Redesigning a minibinder against a DUF86 domain-containing protein

The target is a DUF86 domain-containing protein from Anaerolineae.

Target sequence: MNERDKTRLADMLDAARTAVAFTVGRTRESLDSDLMFTFAAVRAIEIVGEAAAQVSQPAREQLNHIPWHNIIGMRNRIVHEYMNVDNDIVWEVLTRNLPFLIRQLEKFNSETDDIEPS

Starting minibinder sequence: GAEERLERLQALQFEFAALSERFRRLRREAEDAGDEARLRRVAALRRPPSRISEEVAGHAEDVKSGRGEFTERDNRELRRLVEDFRDRLRRV

Predicted complex (target, then binder):
């Protein structure tokens, strides 16, 4: 796995962690009433998708438990025509898809940390 | 109280998110310019944002699950990490 792939994976993990952490103390309805939260969540999802799209095919095959097509396409699922955001889907991404992604990336990091000198 | 402590954690989360955006922008600029020296400095700065994101996620989960509180000491320690990252980022 090359350094550019590692950078993109780190971006995915950091953005996903940030997005999920924002949900603490919030509910699905917070997306309708707290614009700062909604913008931050949507931006984090965009970052995850953009970084995932730049991960090489060999790296995606090495991390084949990650649903790359779904992760890359998350932004398109959230934005309807004319830039309308579907907050039900945003909440599902924050509470299901991103926690799963975090677990897969953390598992991979722990496995490669065993190999790399510190 | 607990609500005030959660608000402090959230404020650090927003600050870190803004710094992370700046970091990614500076990295993109160095890549576009082919600035190898700057790219090396960016690469050397990879660990602070990963550490901060991990710490934020851990504190958030502890609060959500009731396993811990975001204490004044926790806030001071996380703020130090965020401020150090900001300072180092200025030198990129």
């Amino acid at each position: 796995m090359n350094e550019r792939d590692k950078t993109r994976l780190a971006d995915m993990l950091d953005a996903a962690r940030t997005a999920v952490a924002f949900t603490v103390g919030r509910t699905r309805e917070s997306l309708d009433s707290d614009l700062m939260f909604t913008f931050a969540a949507v931006r984090a999802i965009e970052i995850v998708g953009e970084a995932a799209a730049q991960v090489s095919q060999p790296a995606r095959e090495q991390l084949n438990h990650i649903p790359w097509h779904n992760i890359i396409g998350m932004r398109n699922r959230i934005v309807h025509e004319y830039m309308n955001v579907d907050n039900d889907i945003v909440w599902e991404v924050l509470t299901r898809n991103l926690p799963f992604l975090i677990r897969q990336l953390e598992k991979f990091n722990s496995e490669t940390d065993d190999i790399e000198p510190s | 109280g607990a609500e005030e402590r959660l608000e402090r954690l959230q404020a650090l989360q927003f600050e870190f998110a803004a710094l992370s955006e700046r970091f990614r922008r500076l990295r993109r600029e160095a890549e576009d310019a082919g600035d190898e020296a700057r790219l090396r400095r960016v690469a050397a700065l990879r660990r602070p944002p990963s550490r901060i994101s991990e710490e934020v996620a851990g504190h958030a989960e502890d609060v959500k699950s009731g396993r811990g509180e975001f204490t004044e000491r926790d806030n001071r320690e996380l703020r130090r990490l965020v401020e150090d990252f900001r300072d180092r980022l200025r030198r990129v």

All structures and binding outcomes described here are computational predictions, and none has been measured.

Round 1. The binder takes two swaps, E21Q and K64R. E21, in its first helix, forms a salt bridge with target R43, while K64, in its second, rests against target V24. The variant is predicted to bind much more weakly than the starting design and is dropped. Q21 keeps no lasting contact, and R64 only grazes V24. Losing the charge pair is a likely cause, though the swaps are not tested separately.

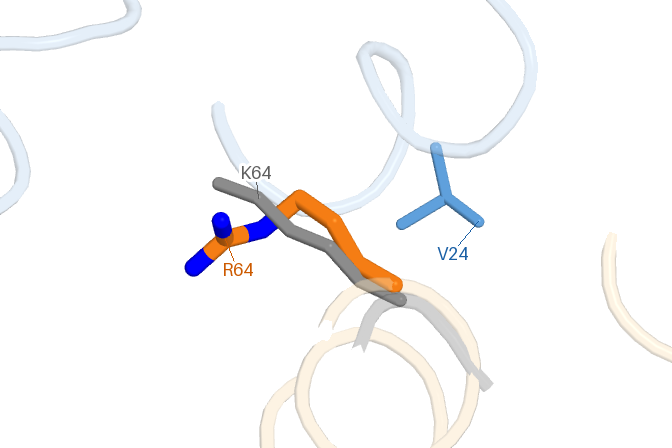
K64R beside target V24, with the old side chain in gray, the new one in orange and target residues in blue. Here and below, any dashes link polar atoms that lie close in one sampled model; the text follows the consensus of the predictions, so the two can differ.

Round 2. S50Y enlarges a second-helix serine that just brushes target D14 and R17. Predicted binding is about the same, so the starting design stays. The tyrosine lies against target L13, I115, E116 and P117 and hydrogen bonds to N109. There is evidently room for a ring here, but the added contacts bring no clear benefit.

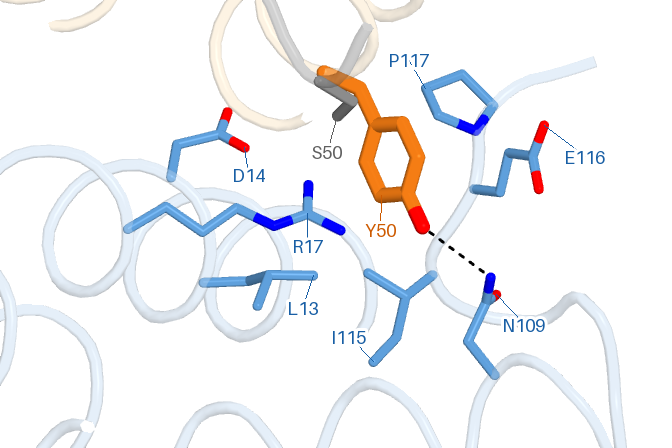
S50Y with target L13, D14, R17, N109, I115, E116 and P117.

Round 3. L6T and A57W are made together. Binder L6, early in the first helix, leans on target V24, and A57, in the second, sits against target R17. The pair is predicted to bind much more weakly and is discarded. T6 nearly loses touch with V24, while W57 reaches target R17, V20 and I102. Either the lost hydrophobic cover or the bulk of tryptophan between the helices could be responsible.

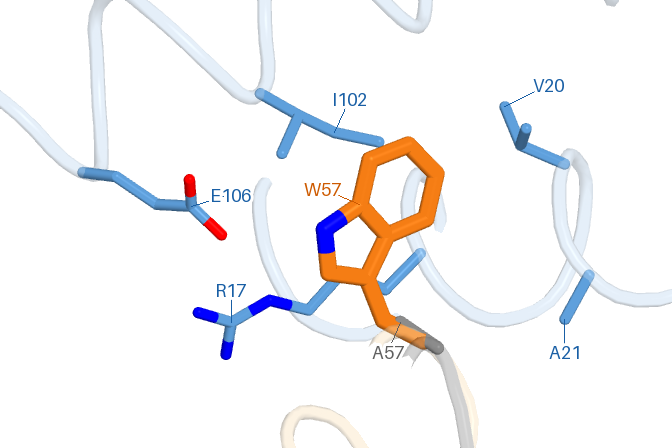
A57W with target R17, V20, A21, I102 and E106.

Round 4. A17E replaces a first-helix alanine that lightly touches target T18. Modelled binding becomes much weaker, and the swap is not kept. The glutamate hydrogen bonds to T18 and meets target F22, while binder Q13 shifts its hydrogen bond from the backbone of target A21 to that of T18. Burying a charge beside an aromatic ring probably costs more than the new bond repays.

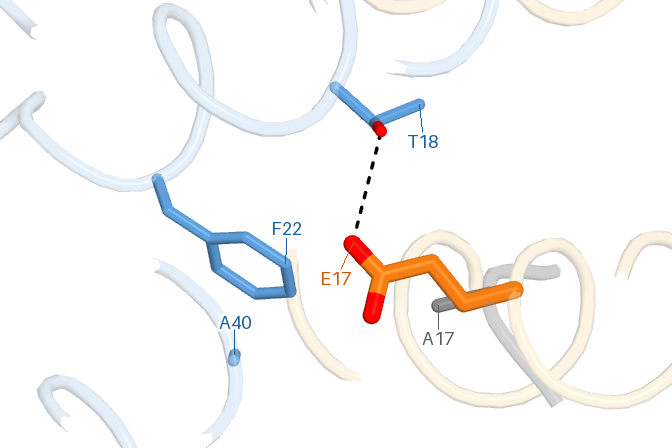
A17E with target T18, F22 and A40.

Round 5. V56P changes a second-helix valine that has only glancing contact with target A21. This design is predicted to bind much more weakly and is set aside. The pose shifts, and binder S53 loses its hydrogen bonds to target D14 and R17. Proline cannot donate a backbone hydrogen bond, so it may distort the helix that holds S53 in place.

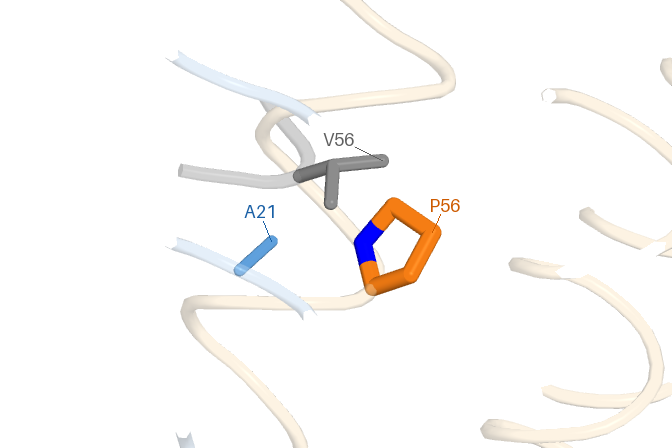
V56P beside target A21.

Round 6. The swaps are Q10M and R46P. Binder Q10, in the first helix, hydrogen bonds to the backbone of target V24, and R46, near the start of the second, skims target K6. Predicted binding is much weaker, so the starting design remains. The variant cannot be placed reliably on the target. Methionine cannot make the glutamine's hydrogen bond and proline restricts the backbone, but their effects cannot be separated.

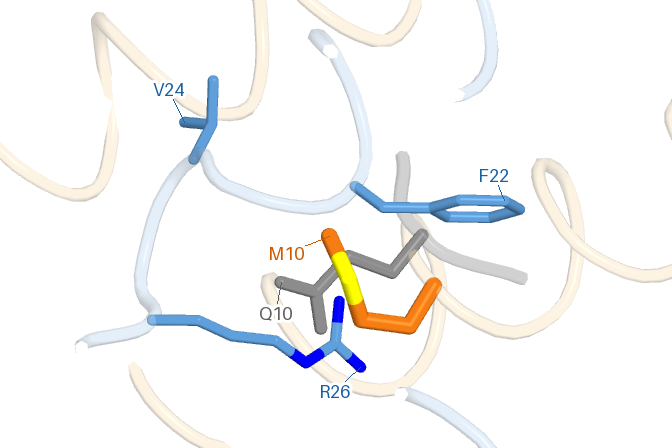
Q10M with target F22, V24 and R26.

Round 7. E31D comes with P49V. Binder E31, late in the first helix, forms a salt bridge with target R8, and P49, in the second, grazes target D14. The variant is predicted to bind more tightly and becomes the best design so far, carrying both swaps forward. D31 pairs with target R4 instead, and V49 still only grazes D14. Binder A17 now meets target F22, and binder R46 meets target A10. The new charge partner or a more relaxed helix might help the binder settle, but neither swap can be credited alone.

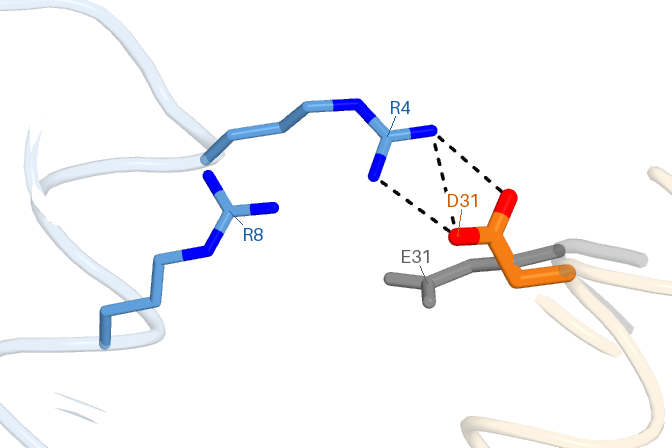
E31D with target R4 and R8.

Round 8. E54R reverses the charge of a second-helix residue lying against target R17. It is predicted to bind more tightly than the best design so far and is adopted. The arginine still touches R17 and adds a salt bridge with target E116, while binder R47 and S50 come against target P117 and E116, respectively. A long, positive side chain seems to help secure the target's acidic C-terminal tail.

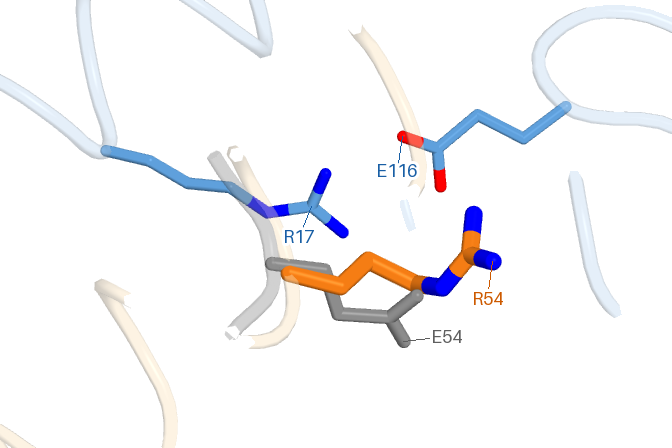
E54R with target R17 and E116.

Round 9. S53M and K64L both alter the second helix. Binder S53 sits close against target D14 and hydrogen bonds to it, and K64 touches target V24. The pair is predicted to bind much more weakly and is left behind. No dependable arrangement of the complex emerges. Methionine is larger than serine and lacks its hydroxyl, which may suit D14 poorly, although K64L could also contribute.

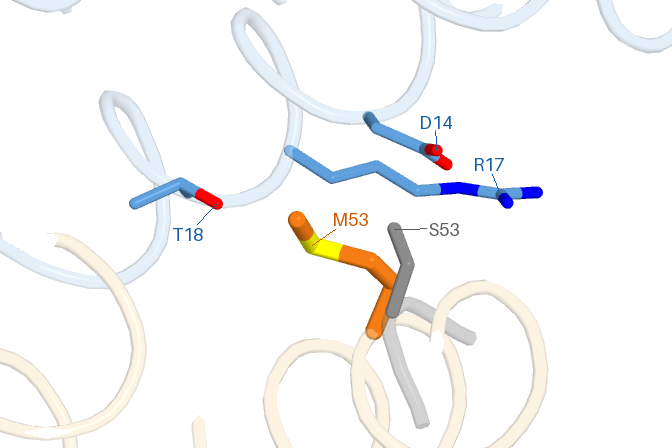
S53M with target D14, R17 and T18.

Round 10. S53D, made alone, replaces the same serine and its hydrogen bond to target D14. Predicted binding falls far below that of the best design so far, so serine stays. The aspartate touches target R17 and hydrogen bonds to T18, but it also brings a negative charge close to D14. Repulsion where there was a hydrogen bond is the likely problem.

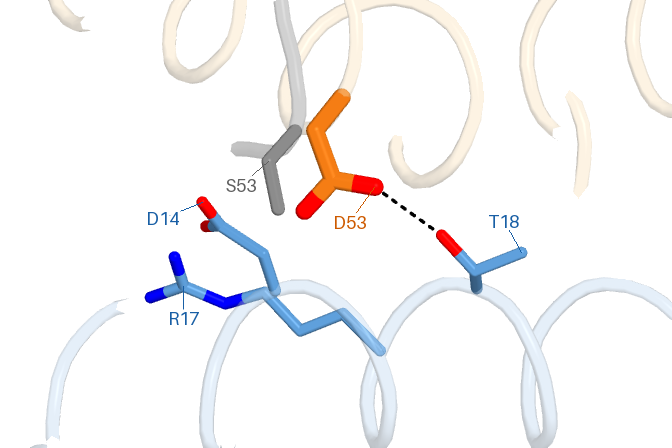
S53D with target D14, R17 and T18.

Round 11. F14V and E21A shorten two side chains in the first helix. Binder F14 nestles against target F22 and M36, and E21 pairs with target R43. The variant is predicted to bind more weakly and is not retained. V14 keeps F22 but no longer reaches M36, and the alanine at binder position 21 has no stable contact. Both the smaller hydrophobic patch and the missing salt bridge could matter.

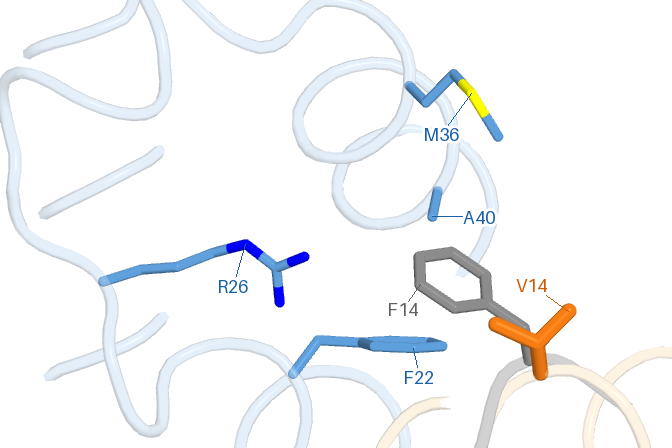
F14V with target F22, R26, M36 and A40.

Round 12. L6Q is combined with R54W. Binder L6 now only brushes target V24 and G25, while R54 lies against target R17 and forms a salt bridge with E116. Much weaker binding is predicted, and both swaps are dropped. The binder's placement is too uncertain to read contacts from. Tryptophan cannot replace the charge pair, and glutamine is less suited to covering a valine, so either may play a part.

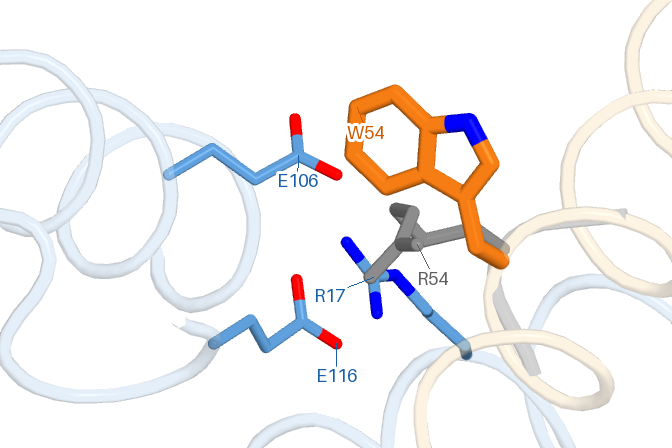
R54W with target R17, E106 and E116, the variant laid onto the earlier design's pose.

Round 13. S53P again changes the binder serine that hydrogen bonds to target D14. The design is predicted to bind much more weakly, leaving the best design so far unchanged. The binder shifts, P53 only skims target A21, and binder Q10 loses its bond to the backbone of target V24. Like methionine and aspartate, proline lacks the hydroxyl that seems to suit this site, and it may also bend the helix.

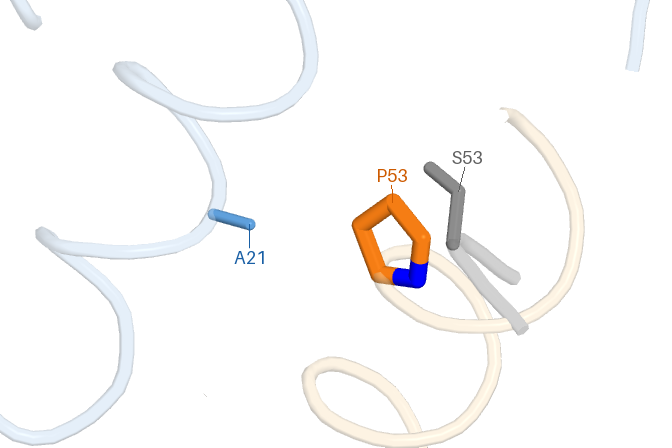
S53P beside target A21, the old binder laid onto the new pose.

Round 14. Q13I replaces a first-helix glutamine that touches target A21 and F22 and hydrogen bonds to the backbone of A21. The variant is predicted to bind more tightly and becomes the best design so far. Isoleucine gives up the hydrogen bond but stays against both residues. Nearby, binder L9 and A60 close onto target V24, and binder L6 onto target G25. A nonpolar side chain probably fits this hydrophobic patch well enough to outweigh the lost bond.

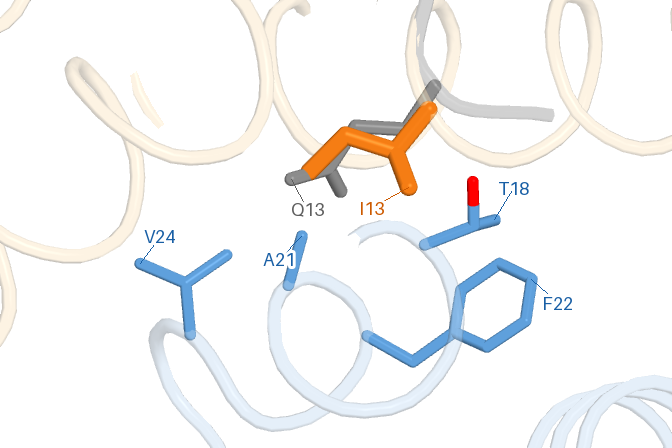
Q13I with target T18, A21, F22 and V24.

Round 15. R24K changes a first-helix arginine that rests on target D11 and I47. Predicted binding is essentially unchanged, and arginine is retained. Lysine touches the same residues. Both side chains offer a long stem and a positive tip, which may be all this spot needs.

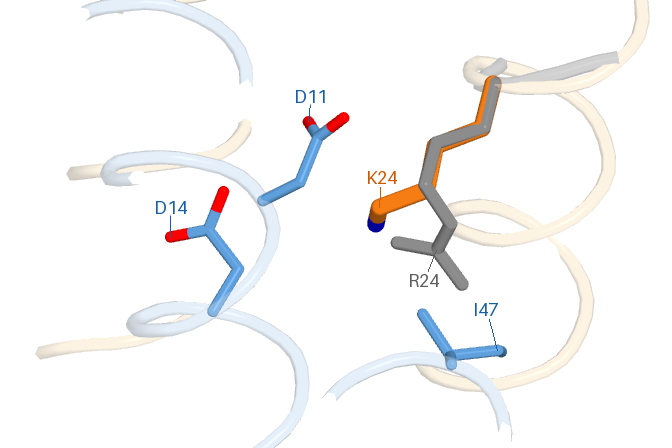
R24K with target D11, D14 and I47.

Round 16. K64Q removes the charge from a binder lysine that now hydrogen bonds to target T23 as well as touching V24. The variant is predicted to bind about as tightly and is not carried forward. Glutamine stays against V24 and hydrogen bonds to the backbone of target G25 instead. The positive charge therefore seems dispensable here.

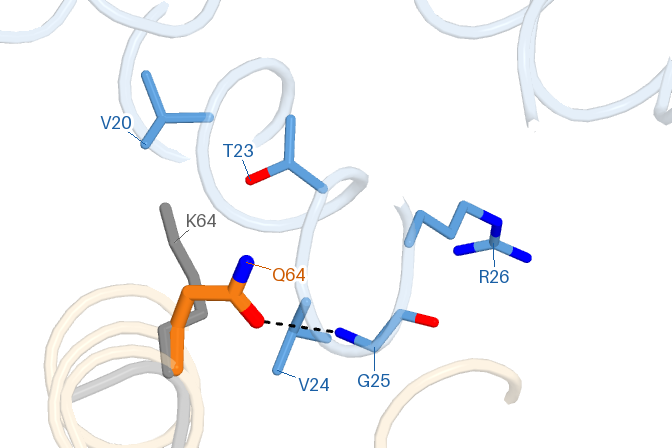
K64Q with target V20, T23, V24, G25 and R26.

Round 17. A60S adds a hydroxyl to a second-helix alanine that sits against target A21 and V24. Modelled binding holds about level, so alanine stays. Serine keeps the contact with A21 but not with V24. Its small size probably lets it fit, although the hydroxyl finds no partner on the target.

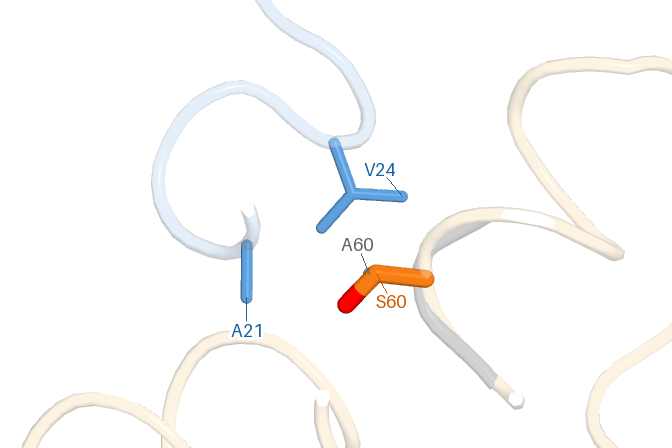
A60S with target A21 and V24.

Round 18. E21W is paired with S53D. Binder E21 touches target I47 and forms a salt bridge with R43, while S53 hydrogen bonds to target D14 and R17. The variant is predicted to bind much more weakly and is discarded. It yields no trustworthy model of the complex. S53D was already damaging alone in round 10, so the result says little about the tryptophan itself.

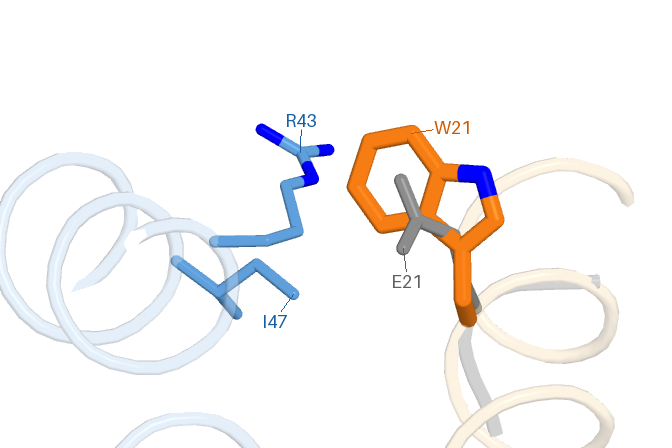
E21W with target R43 and I47, the variant laid onto the earlier design's pose.

The best design overall is the one from round 14, carrying Q13I, E31D, P49V and E54R. It is predicted to bind much more tightly than the starting design, and its interface is modelled with confidence.

Final sequence: GAEERLERLQALIFEFAALSERFRRLRREADDAGDEARLRRVAALRRPVSRISREVAGHAEDVKSGRGEFTERDNRELRRLVEDFRDRLRRV

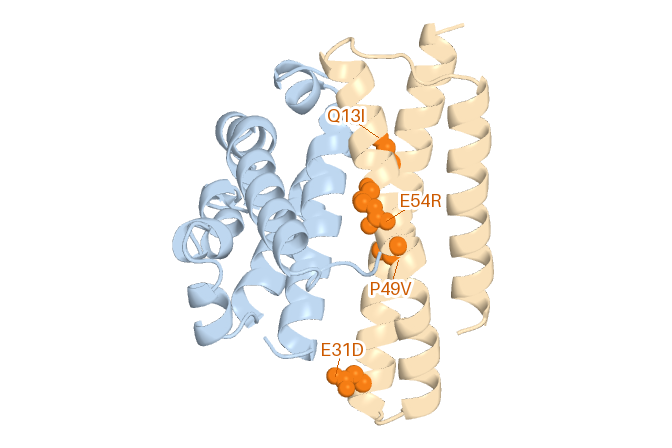
The final complex, with the target in pale blue, the binder in pale orange and the side chains that differ from the start as orange spheres.

Against this target, the predictions favor nonpolar cover for the patch around target A21, F22, V24 and M36. Binder I13 and F14 supply it, helped by L6, L9, A60 and V63, and the case for isoleucine at position 13 rests on a swap made alone. Binder A17 seems best kept small and uncharged, while Q10 adds a hydrogen bond to the backbone of target V24.

Around the charged part of the site, the predictions favor matching partners. Binder S53 offers a small hydroxyl-bearing side chain to target D14 and R17, and binder R54 offers a positive charge to target E116. Binder R27 and R46 pair with target D11, and R46 with D14 too. An acid at binder position 21, facing target R43, looks worth keeping, though it is only ever changed alongside another residue. D31 and V49 are likewise supported only as a pair.

Binder positions 24, 50, 60 and 64 each tolerate a swap without a predicted gain, so extra contacts alone are a poor guide. The predictions argue most clearly against an acid at binder position 17 or 53, and against proline at 53 or 56, in the stretch of helix that faces the target.